Interviewer: The target is an ATP-binding protein from Thermomonosporaceae: MEWTLTYPGLPAMVPAARAFVRAMLEETPRAEDVELVTSELVANSLRHTPAGLSGGTFTVAVTVRHGWARVAVTDSGSGDWRHAASRPGDDEEYGRGLLIVEVCADKAGHDVAEDGQTMWAEFTWRIR

The starting nanobody, numbered sequentially rather than by an antibody scheme, is: EVQLVESGGGLVQAGGSLRLSCAASGFTYRRYKMYWYRQAPGKEREWVAAIRHHGRIDYADSVKGRFTISRDNSKNTVYLQMNSLKPEDTAVYYCNVKPIDDSGNPTDYWGQGTQVTVSS

The predicted pose of the binder on its target:
């Protein structure tokens, strides 16, 4: 099953995005990890989207299968954001978000396209 | 404050086994990733194995099938069972934990390391 919602690129939308992800995964043991990671992915997307002035948006996609889930956040920005290894002098907000994703997600990645970019994370658990 | 203490290192012949321990004191985090790293003389520190709070484990290719990471939550201790040791496994082994607190803030703690020496 896959669910997708698009939000205005505003910090005020973060609680709604968290609630959406939580609702889709509340029956799983990973809901707290996914919610925390989603907050970081959305926060990163907001840093690349002008706050409300350009009509920017971000889209949250949640995919859930047996013992596996993926959350993806896509924005309409055109930046060259990349998942950077911890480099000396990197922005602390990169480092903080990367550590949260590294700790709480099982896999993560970043896809760049002409019309936007997507940050995603995957989560696994045992089926009982 | 969190402290990490590694133990279990020593001298062993090639083909032998050692079990390393990383005991954490003052550690109450629910969300974290714990790592074993190693550093041989004159080389960069390299990742060896990791375990996340929910139990997901990953290994570096060079140690897969020979090393096993495990955790005892009742003792706040993570272990590295090292079998079929080779001279190239000779290094100082470090425990590292990256917890996330209840407010979502990450931190980073390192142990002081334990020496493993594998003789031919």
């Amino acid at each position: 099953m896959e669910w997708t919602l698009t939000y205005p690129g505003l910090p005020a939308m973060v609680p709604a995005a968290r609630a959406f992800v939580r609702a889709m995964l509340e029956e799983t043991p990973r809901a707290e990890d996914v919610e925390l990671v989603t907050s970081e992915l959305v926060a990163n997307s907001l840093r690349h989207t002008p706050a409300g002035l350009s009509g920017g948006t971000f889209t949250v996609a949640v995919t859930v299968r047996h013992g596996w889930a993926r959350v993806a956040v896509t924005d309409s920005g055109s930046g060259d954001w990349r998942h950077a290894a911890s480099r000396p002098g990197d922005d602390e907000e990169y480092g903080r978000g990367l550590l949260i994703v590294e700790v709480c997600a099982d896999k993560a990645g970043h896809d760049v396209a002409e019309d936007g970019q997507t940050m995603w994370a995957e989560f696994t658990w045992r089926i009982r | 404050e969190v402290q990490l203490v590694e133990s279990g290192g020593g001298l062993v012949q090639a083909g032998g086994s050692l079990r390393l321990s990383c005991a954490a004191s003052g550690f109450t985090y629910r969300r974290y990733k714990m790592y074993w790293y190693r550093q041989a003389p004159g080389k960069e520190r390299e990742w060896v194995a990791a375990i996340r709070h929910h139990g997901r484990i990953d290994y570096a290719d060079s140690v897969k099938g020979r090393f096993t990471i495990s955790r005892d939550n009742s003792k706040n201790t993570v272990y590295l069972q090292m079998n079929s040791l080779k001279p190239e496994d000779t290094a100082v082994y470090y425990c590292n934990v990256k917890p996330i607190d209840d407010s979502g803030n990450p931190t980073d703690y390192w142990g002081q390391g334990t020496q493993v020496t594998v003789s031919s």

Designer: Every structure and outcome here is a computed prediction, with no binding measurements behind it.

Interviewer: What does p.Arg30Ile do in the binder's CDR1?

Designer: Arg30 has no assignable partner, because the starting nanobody cannot be placed reliably on the target. The design comes out behind in the prediction. Its placement is also uncertain, so contacts offer no explanation, and the start remains the baseline.

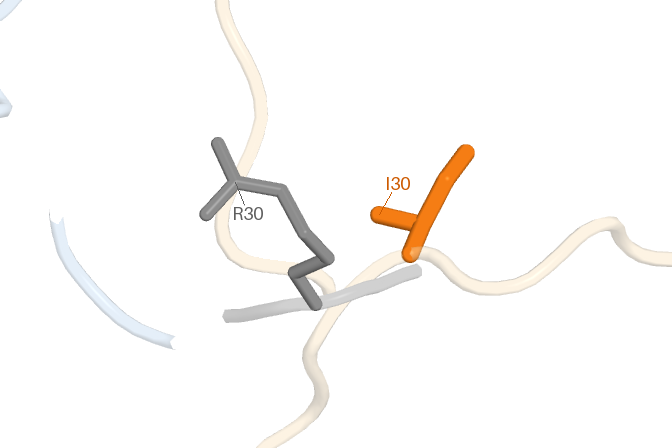
Close-up of p.Arg30Ile, old binder overlaid on the new pose, with the old side chain gray, the new one orange and no target residue (otherwise blue) near enough to draw. The close-ups each come from a single predicted structure, whose polar contacts are dashed; a bond that most other predictions lack is treated as absent in the text.

Interviewer: And p.His53Lys + p.Pro106Asp?

Designer: These sit in CDR2 and CDR3, again without known partners. The pair is predicted to impair binding and is dropped. There is still no dependable pose to interpret.

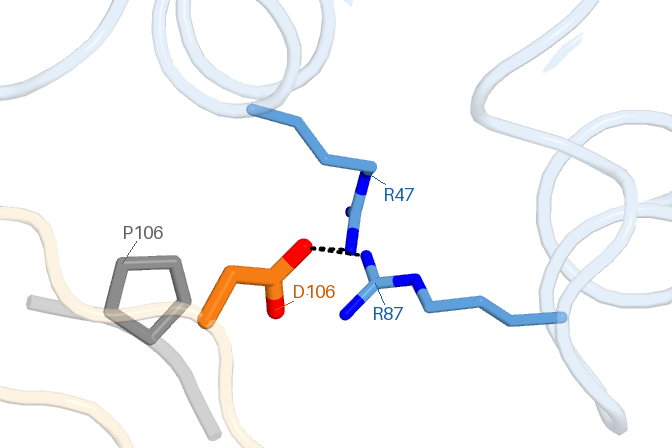
The p.Pro106Asp site with target Arg47 and Arg87, old binder overlaid on the new pose.

Interviewer: What about p.Pro99Val in CDR3?

Designer: Pro99's contacts are equally unknown. This design is expected to be a stronger binder and becomes the baseline. The nanobody now has a defined position, although Val99 makes no lasting target contact. Removing proline's backbone constraint may let the loop take a more suitable shape.

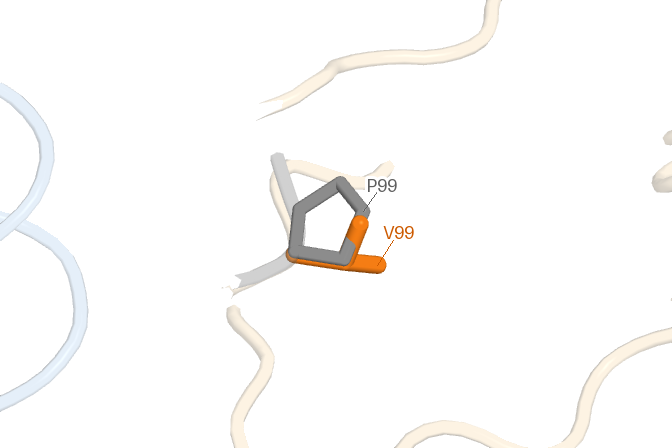
The p.Pro99Val site, with no target residue near enough to draw.

Interviewer: How does p.His53Tyr + p.Gly104Asp fare?

Designer: His53 hydrogen-bonds to target Asp33, while Gly104 in CDR3 grazes target Ile100. The design comes out ahead in the prediction, and both substitutions stay. Tyr53 keeps the bond and also rests against target Val103. Asp104 meets target Leu36 and makes a backbone hydrogen bond with target Arg96, while binder Arg52 gains one to the backbone of target Glu102. Broader coverage of the helices probably helps, though neither substitution can take sole credit.

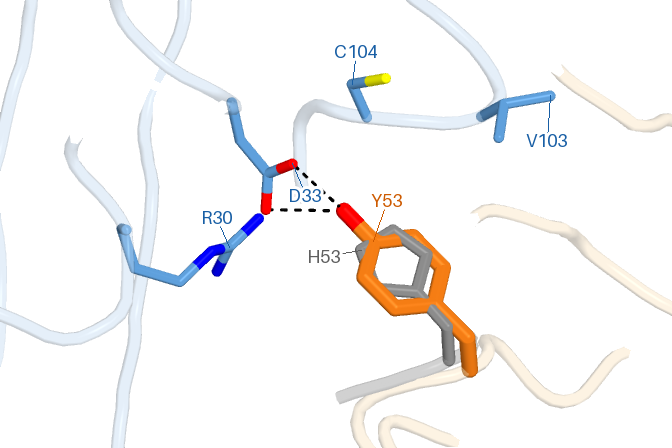
The p.His53Tyr site with target Arg30, Asp33, Val103 and Cys104.

Interviewer: What happens with p.His54Ser in CDR2?

Designer: His54 lies against target Arg30 and hydrogen-bonds to target Asp106. Predicted binding is about the same, so the baseline stands. Serine keeps only the hydrogen bond, suggesting that the ring's packing adds little.

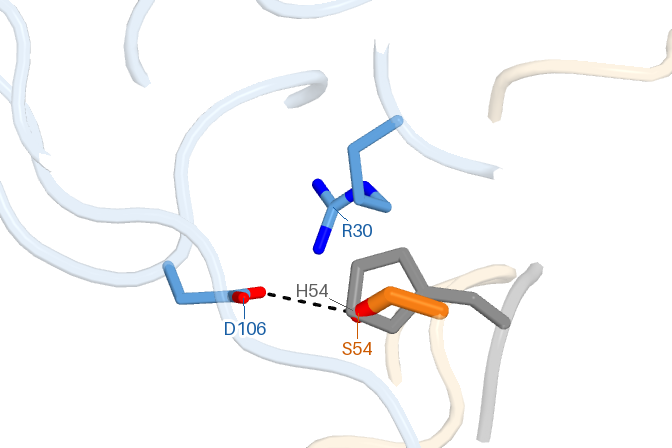
The p.His54Ser site with target Arg30 and Asp106.

Interviewer: And p.Ile100Leu in CDR3?

Designer: Binder Ile100 nestles against target Ile100 and Val103. The design comes out level in the prediction and is not kept. Leucine covers the same hydrophobic pair, so either shape seems to serve. Elsewhere, binder Arg52 trades its backbone bond for a salt bridge with target Asp106, and binder Lys33 and Asp104 lose their links to target Val103 and Arg96, respectively.

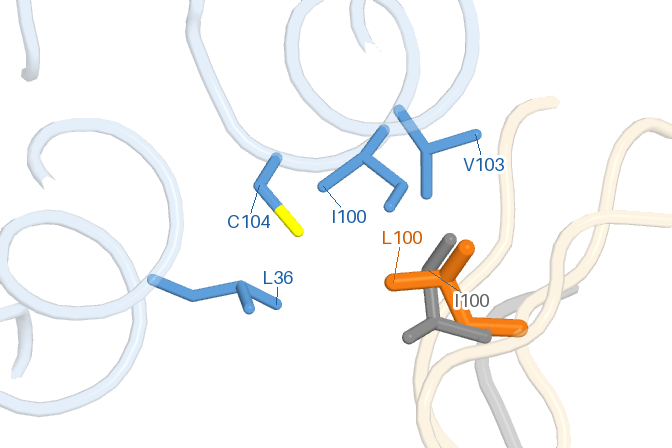
The p.Ile100Leu site with target Leu36, Ile100, Val103 and Cys104.

Interviewer: What does p.Arg30Gly + p.Arg31Lys do to CDR1?

Designer: Binder Arg30 forms a salt bridge with target Glu32, and Arg31 brushes target Glu32, Asp33 and nearby hydrophobic residues. Expected binding hardly changes, and both arginines stay. Gly30 loses contact, but Lys31 forms salt bridges with both acidic residues. One well-placed positive charge may compensate for losing the other.

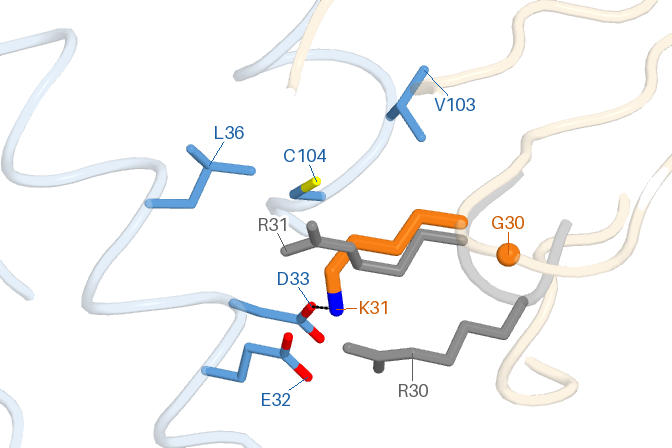
The p.Arg30Gly + p.Arg31Lys sites with target Glu32, Asp33, Leu36, Val103 and Cys104.

Interviewer: How about p.Tyr32Phe + p.Tyr53Thr?

Designer: Tyr32 in CDR1 only skims target Val103, whereas Tyr53 presses against it and bonds to target Asp33. This is expected to be a weaker binder, so it is set aside. Phe32 keeps its light touch, but Thr53 has no stable contact, and binder His54 loses its bond to target Asp106. Threonine is plausibly too short, although this pair alone cannot establish that.

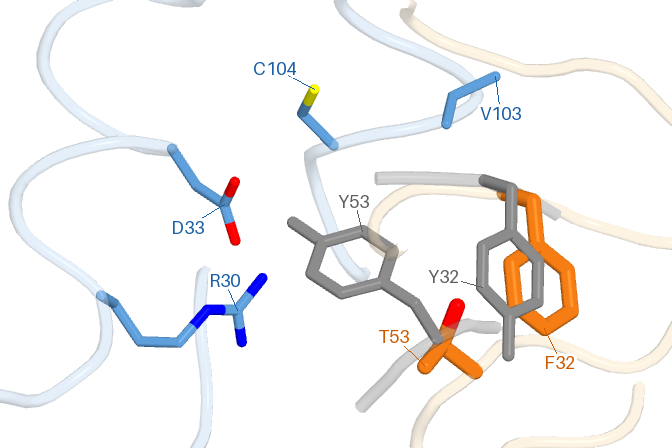
The p.Tyr32Phe + p.Tyr53Thr sites with target Arg30, Asp33, Val103 and Cys104.

Interviewer: What comes of p.Arg52Thr + p.Arg56Asn in CDR2?

Designer: Arg52 hydrogen-bonds to the backbone of target Glu102 and Ala105. Arg56 lies against target Asp106, close to the positive target Lys107. Together the substitutions are predicted to improve binding, giving a new baseline. Thr52 scarcely reaches Asp106, but Asn56 hydrogen-bonds to it and to target Thr124. Binder His54 switches its bond from target Asp106 to Asp33. Relief of charge repulsion, along with the new bonds, may outweigh the lost backbone contacts.

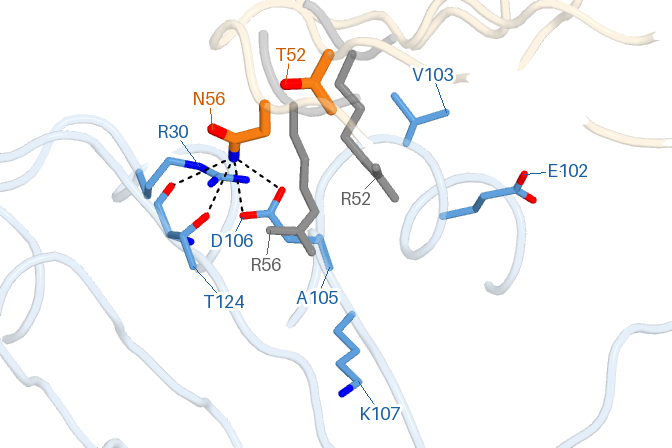
The p.Arg52Thr + p.Arg56Asn sites with target Glu102, Ala105, Asp106, Lys107 and Thr124.

Interviewer: And p.Thr52Arg + p.His54Ser + p.Asp108Glu?

Designer: Thr52 grazes target Asp106, His54 contacts target Arg30 and Asp33, and Asp108 in CDR3 has no regular partner. The combination comes out ahead in the prediction, and all three carry forward.

The restored Arg52 hydrogen-bonds to the backbone of target Glu102, Ala105 and Asp106. Ser54 bonds to Asp106, and Glu108 stays unengaged. Binder Lys33 gains a salt bridge with target Glu102, though binder Asn56 lets go of target Thr124. Arginine suits the exposed carbonyls at a helix end, which may explain the gain, but the substitutions are not separated here.

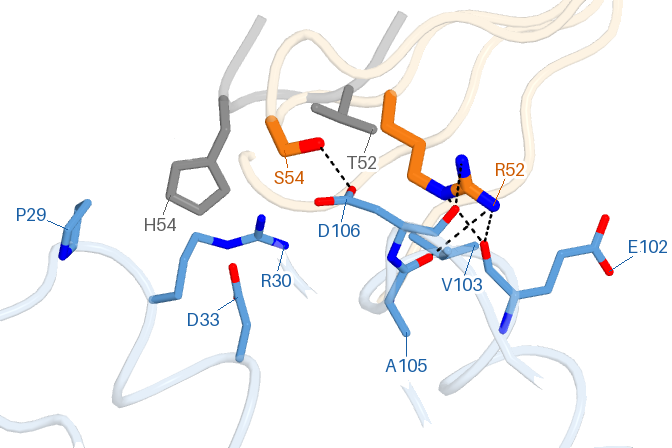
The p.Thr52Arg + p.His54Ser sites with target Arg30, Asp33, Glu102, Ala105 and Asp106.

Interviewer: What is the effect of p.Arg31Glu?

Designer: In this baseline, Arg31 forms a salt bridge with target Asp33. The substitution is predicted to impair binding severely and is discarded. Glu31 touches target Val103 but puts a negative charge beside Asp33, and binder Lys33 loses its hold on target Glu102 and Val103. Repulsion probably unsettles the wider interface, even though binder Arg30 picks up a bridge to target Asp33.

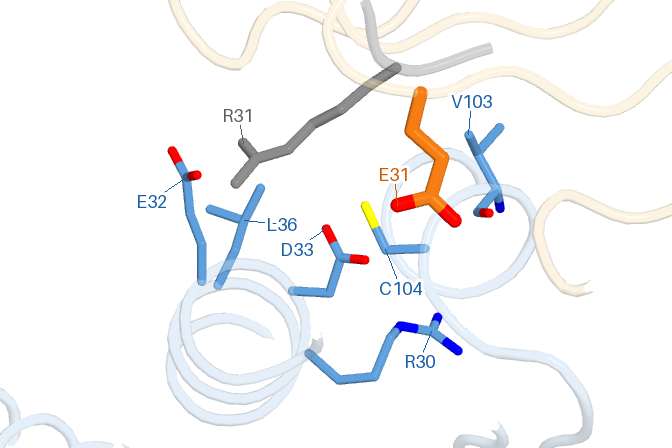
The p.Arg31Glu site with target Glu32, Asp33, Leu36 and Val103.

Interviewer: What about p.Tyr32Phe alone?

Designer: Tyr32 still just brushes target Val103. The prediction is essentially unchanged, as is the baseline. Phe32 makes the same faint contact, so the hydroxyl looks dispensable. That points to p.Tyr53Thr as the likelier cause of the earlier pair's setback.

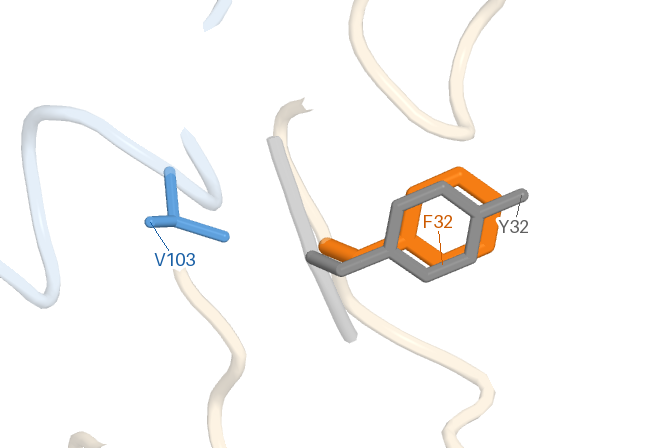
The p.Tyr32Phe site with target Val103.

Interviewer: How does p.Arg52Lys + p.Lys98Glu + p.Pro106Leu turn out?

Designer: Arg52 holds the target backbone around Ala105. In CDR3, Lys98 touches target Leu99 and pairs with target Glu102, while Pro106 rests on target Arg96 and Leu99. The design comes out far behind in the prediction and is dropped. Lys52 loses the backbone bond to target Asp106, Glu98 faces the like-charged Glu102, and Leu106 sits on target Leu99 and Ile100. The charge reversal is a likely culprit, but the other substitutions may contribute.

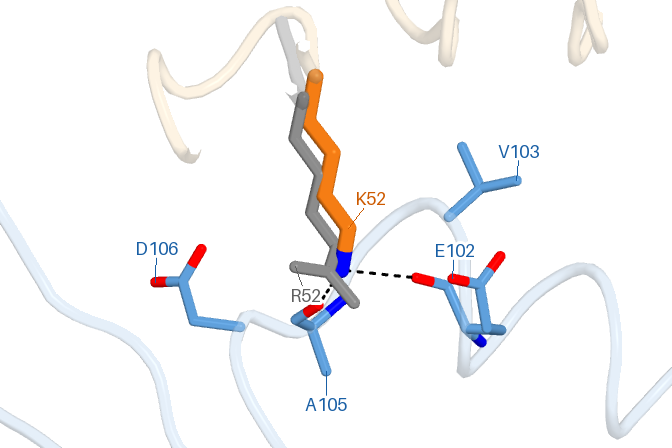
The p.Arg52Lys site with target Glu102, Val103, Ala105 and Asp106.

Interviewer: And p.Ser54Tyr?

Designer: Ser54 hydrogen-bonds to target Asp106. The tyrosine version is expected to be a much weaker binder, so serine stays. Tyr54 instead lies against target Pro29 and Arg30, bonding to the proline's backbone. Binder Arg52 and Asn56 gain contacts, but binder Lys33 parts from target Glu102 and Val103. Since histidine and serine fare alike earlier, the larger ring may shift the binder at a cost the new contacts cannot repay.

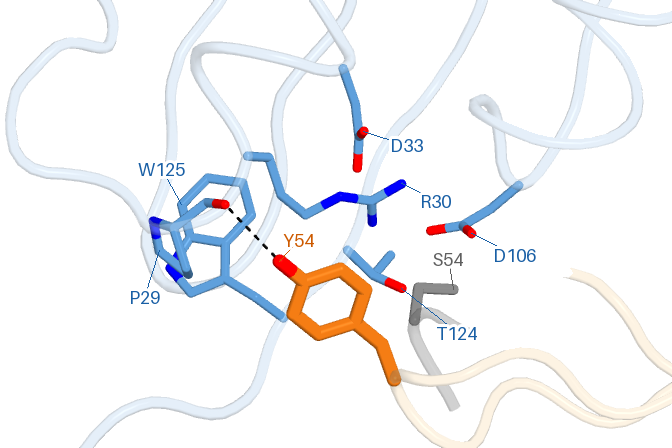
The p.Ser54Tyr site with target Pro29, Arg30, Asp33 and Asp106.

Interviewer: What does p.Ser54Arg + p.Lys98Trp give?

Designer: Ser54 has its bond to target Asp106, and Lys98 its contacts with target Leu99 and Glu102. The pair is predicted to impair binding, leaving the baseline in place. Arg54 sits beside the positive target Arg30, while Trp98 still touches Leu99 but cannot form the salt bridge. Either the repulsion or the missing charge pair could be responsible.

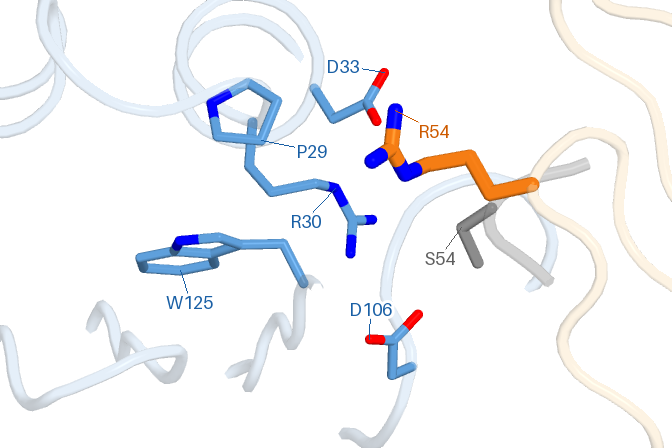
The p.Ser54Arg site with target Pro29, Arg30, Asp33 and Asp106.

Interviewer: What happens with p.Tyr35Gly in CDR1?

Designer: Tyr35 hydrogen-bonds to target Glu102. This design is expected to be a stronger binder and becomes the baseline. Gly35 has no persistent contact, but binder Lys98 now packs against target Glu102, and binder Pro106 against target Ile100. Removing the ring may let CDR3 settle closer to the helix.

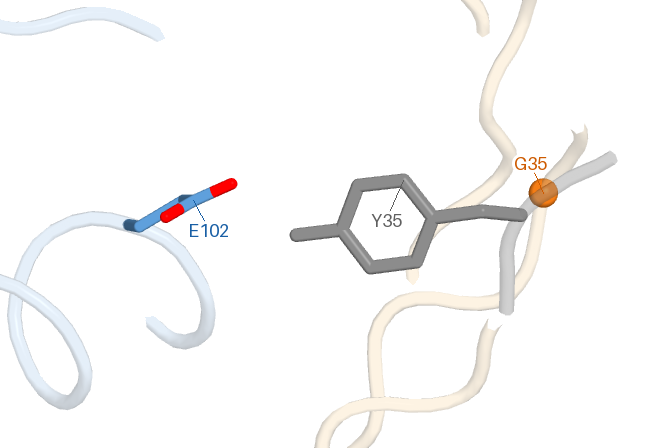
The p.Tyr35Gly site with target Glu102.

Interviewer: And p.Asn56Tyr?

Designer: Asn56 leans on target Asp106. The two designs are about even in the prediction, so asparagine stays. Tyr56 keeps that contact and adds packing and a hydrogen bond with target Lys107. The contacts do not explain why this brings no gain.

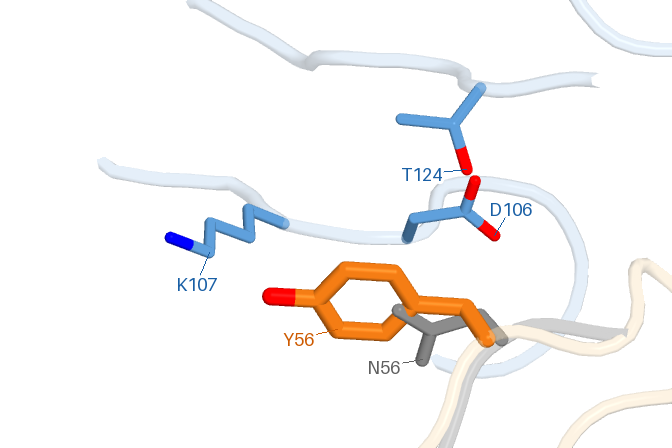
The p.Asn56Tyr site with target Asp106, Lys107 and Thr124.

Interviewer: Which design is best overall?

Designer: It carries p.Tyr35Gly + p.His53Tyr + p.His54Ser + p.Arg56Asn + p.Pro99Val + p.Gly104Asp + p.Asp108Glu. It comes out far ahead of the start in the prediction, with a confidently modelled interface. Its sequence is: EVQLVESGGGLVQAGGSLRLSCAASGFTYRRYKMGWYRQAPGKEREWVAAIRYSGNIDYADSVKGRFTISRDNSKNTVYLQMNSLKPEDTAVYYCNVKVIDDSDNPTEYWGQGTQVTVSS

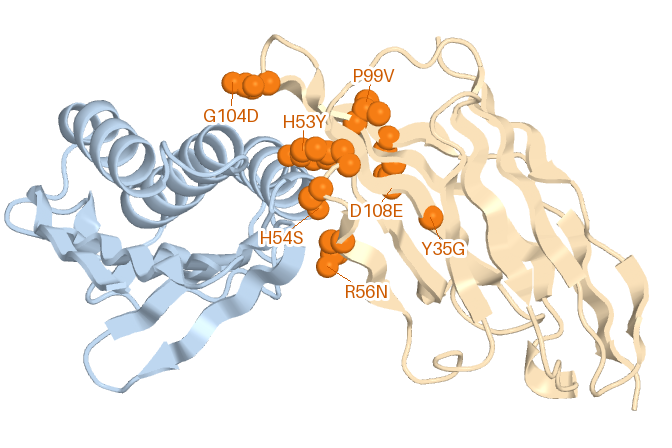
The whole final complex, target pale blue and binder pale orange, with side chains that differ from the start as orange spheres.

Interviewer: So what does this target want from a binder?

Designer: The predictions favor hydrophobic contact with the helix bearing target Leu99, Ile100 and Val103, surrounded by matched charges and hydrogen bonds. On the binder, that means isoleucine or leucine at 100, with Pro106 alongside, Asp104 against target Leu36, and Tyr53 spanning target Asp33 and Val103. Positive side chains at binder 30 or 31 suit target Glu32 and Asp33, binder Lys33 and Lys98 pair with target Glu102, and binder Arg52 bonds to the backbone at the helix end.

They also favor a modestly sized hydrogen-bonding residue at binder 54 and a neutral one at 56. Binder Val99 and Gly35 appear to help indirectly, through loop shape and room to pack. The things to avoid on the binder are negative charge at 31 and tyrosine at 54 and, judging from combined substitutions, a short side chain at 53, arginine at 54 or 56, and loss of the positive charge at 98.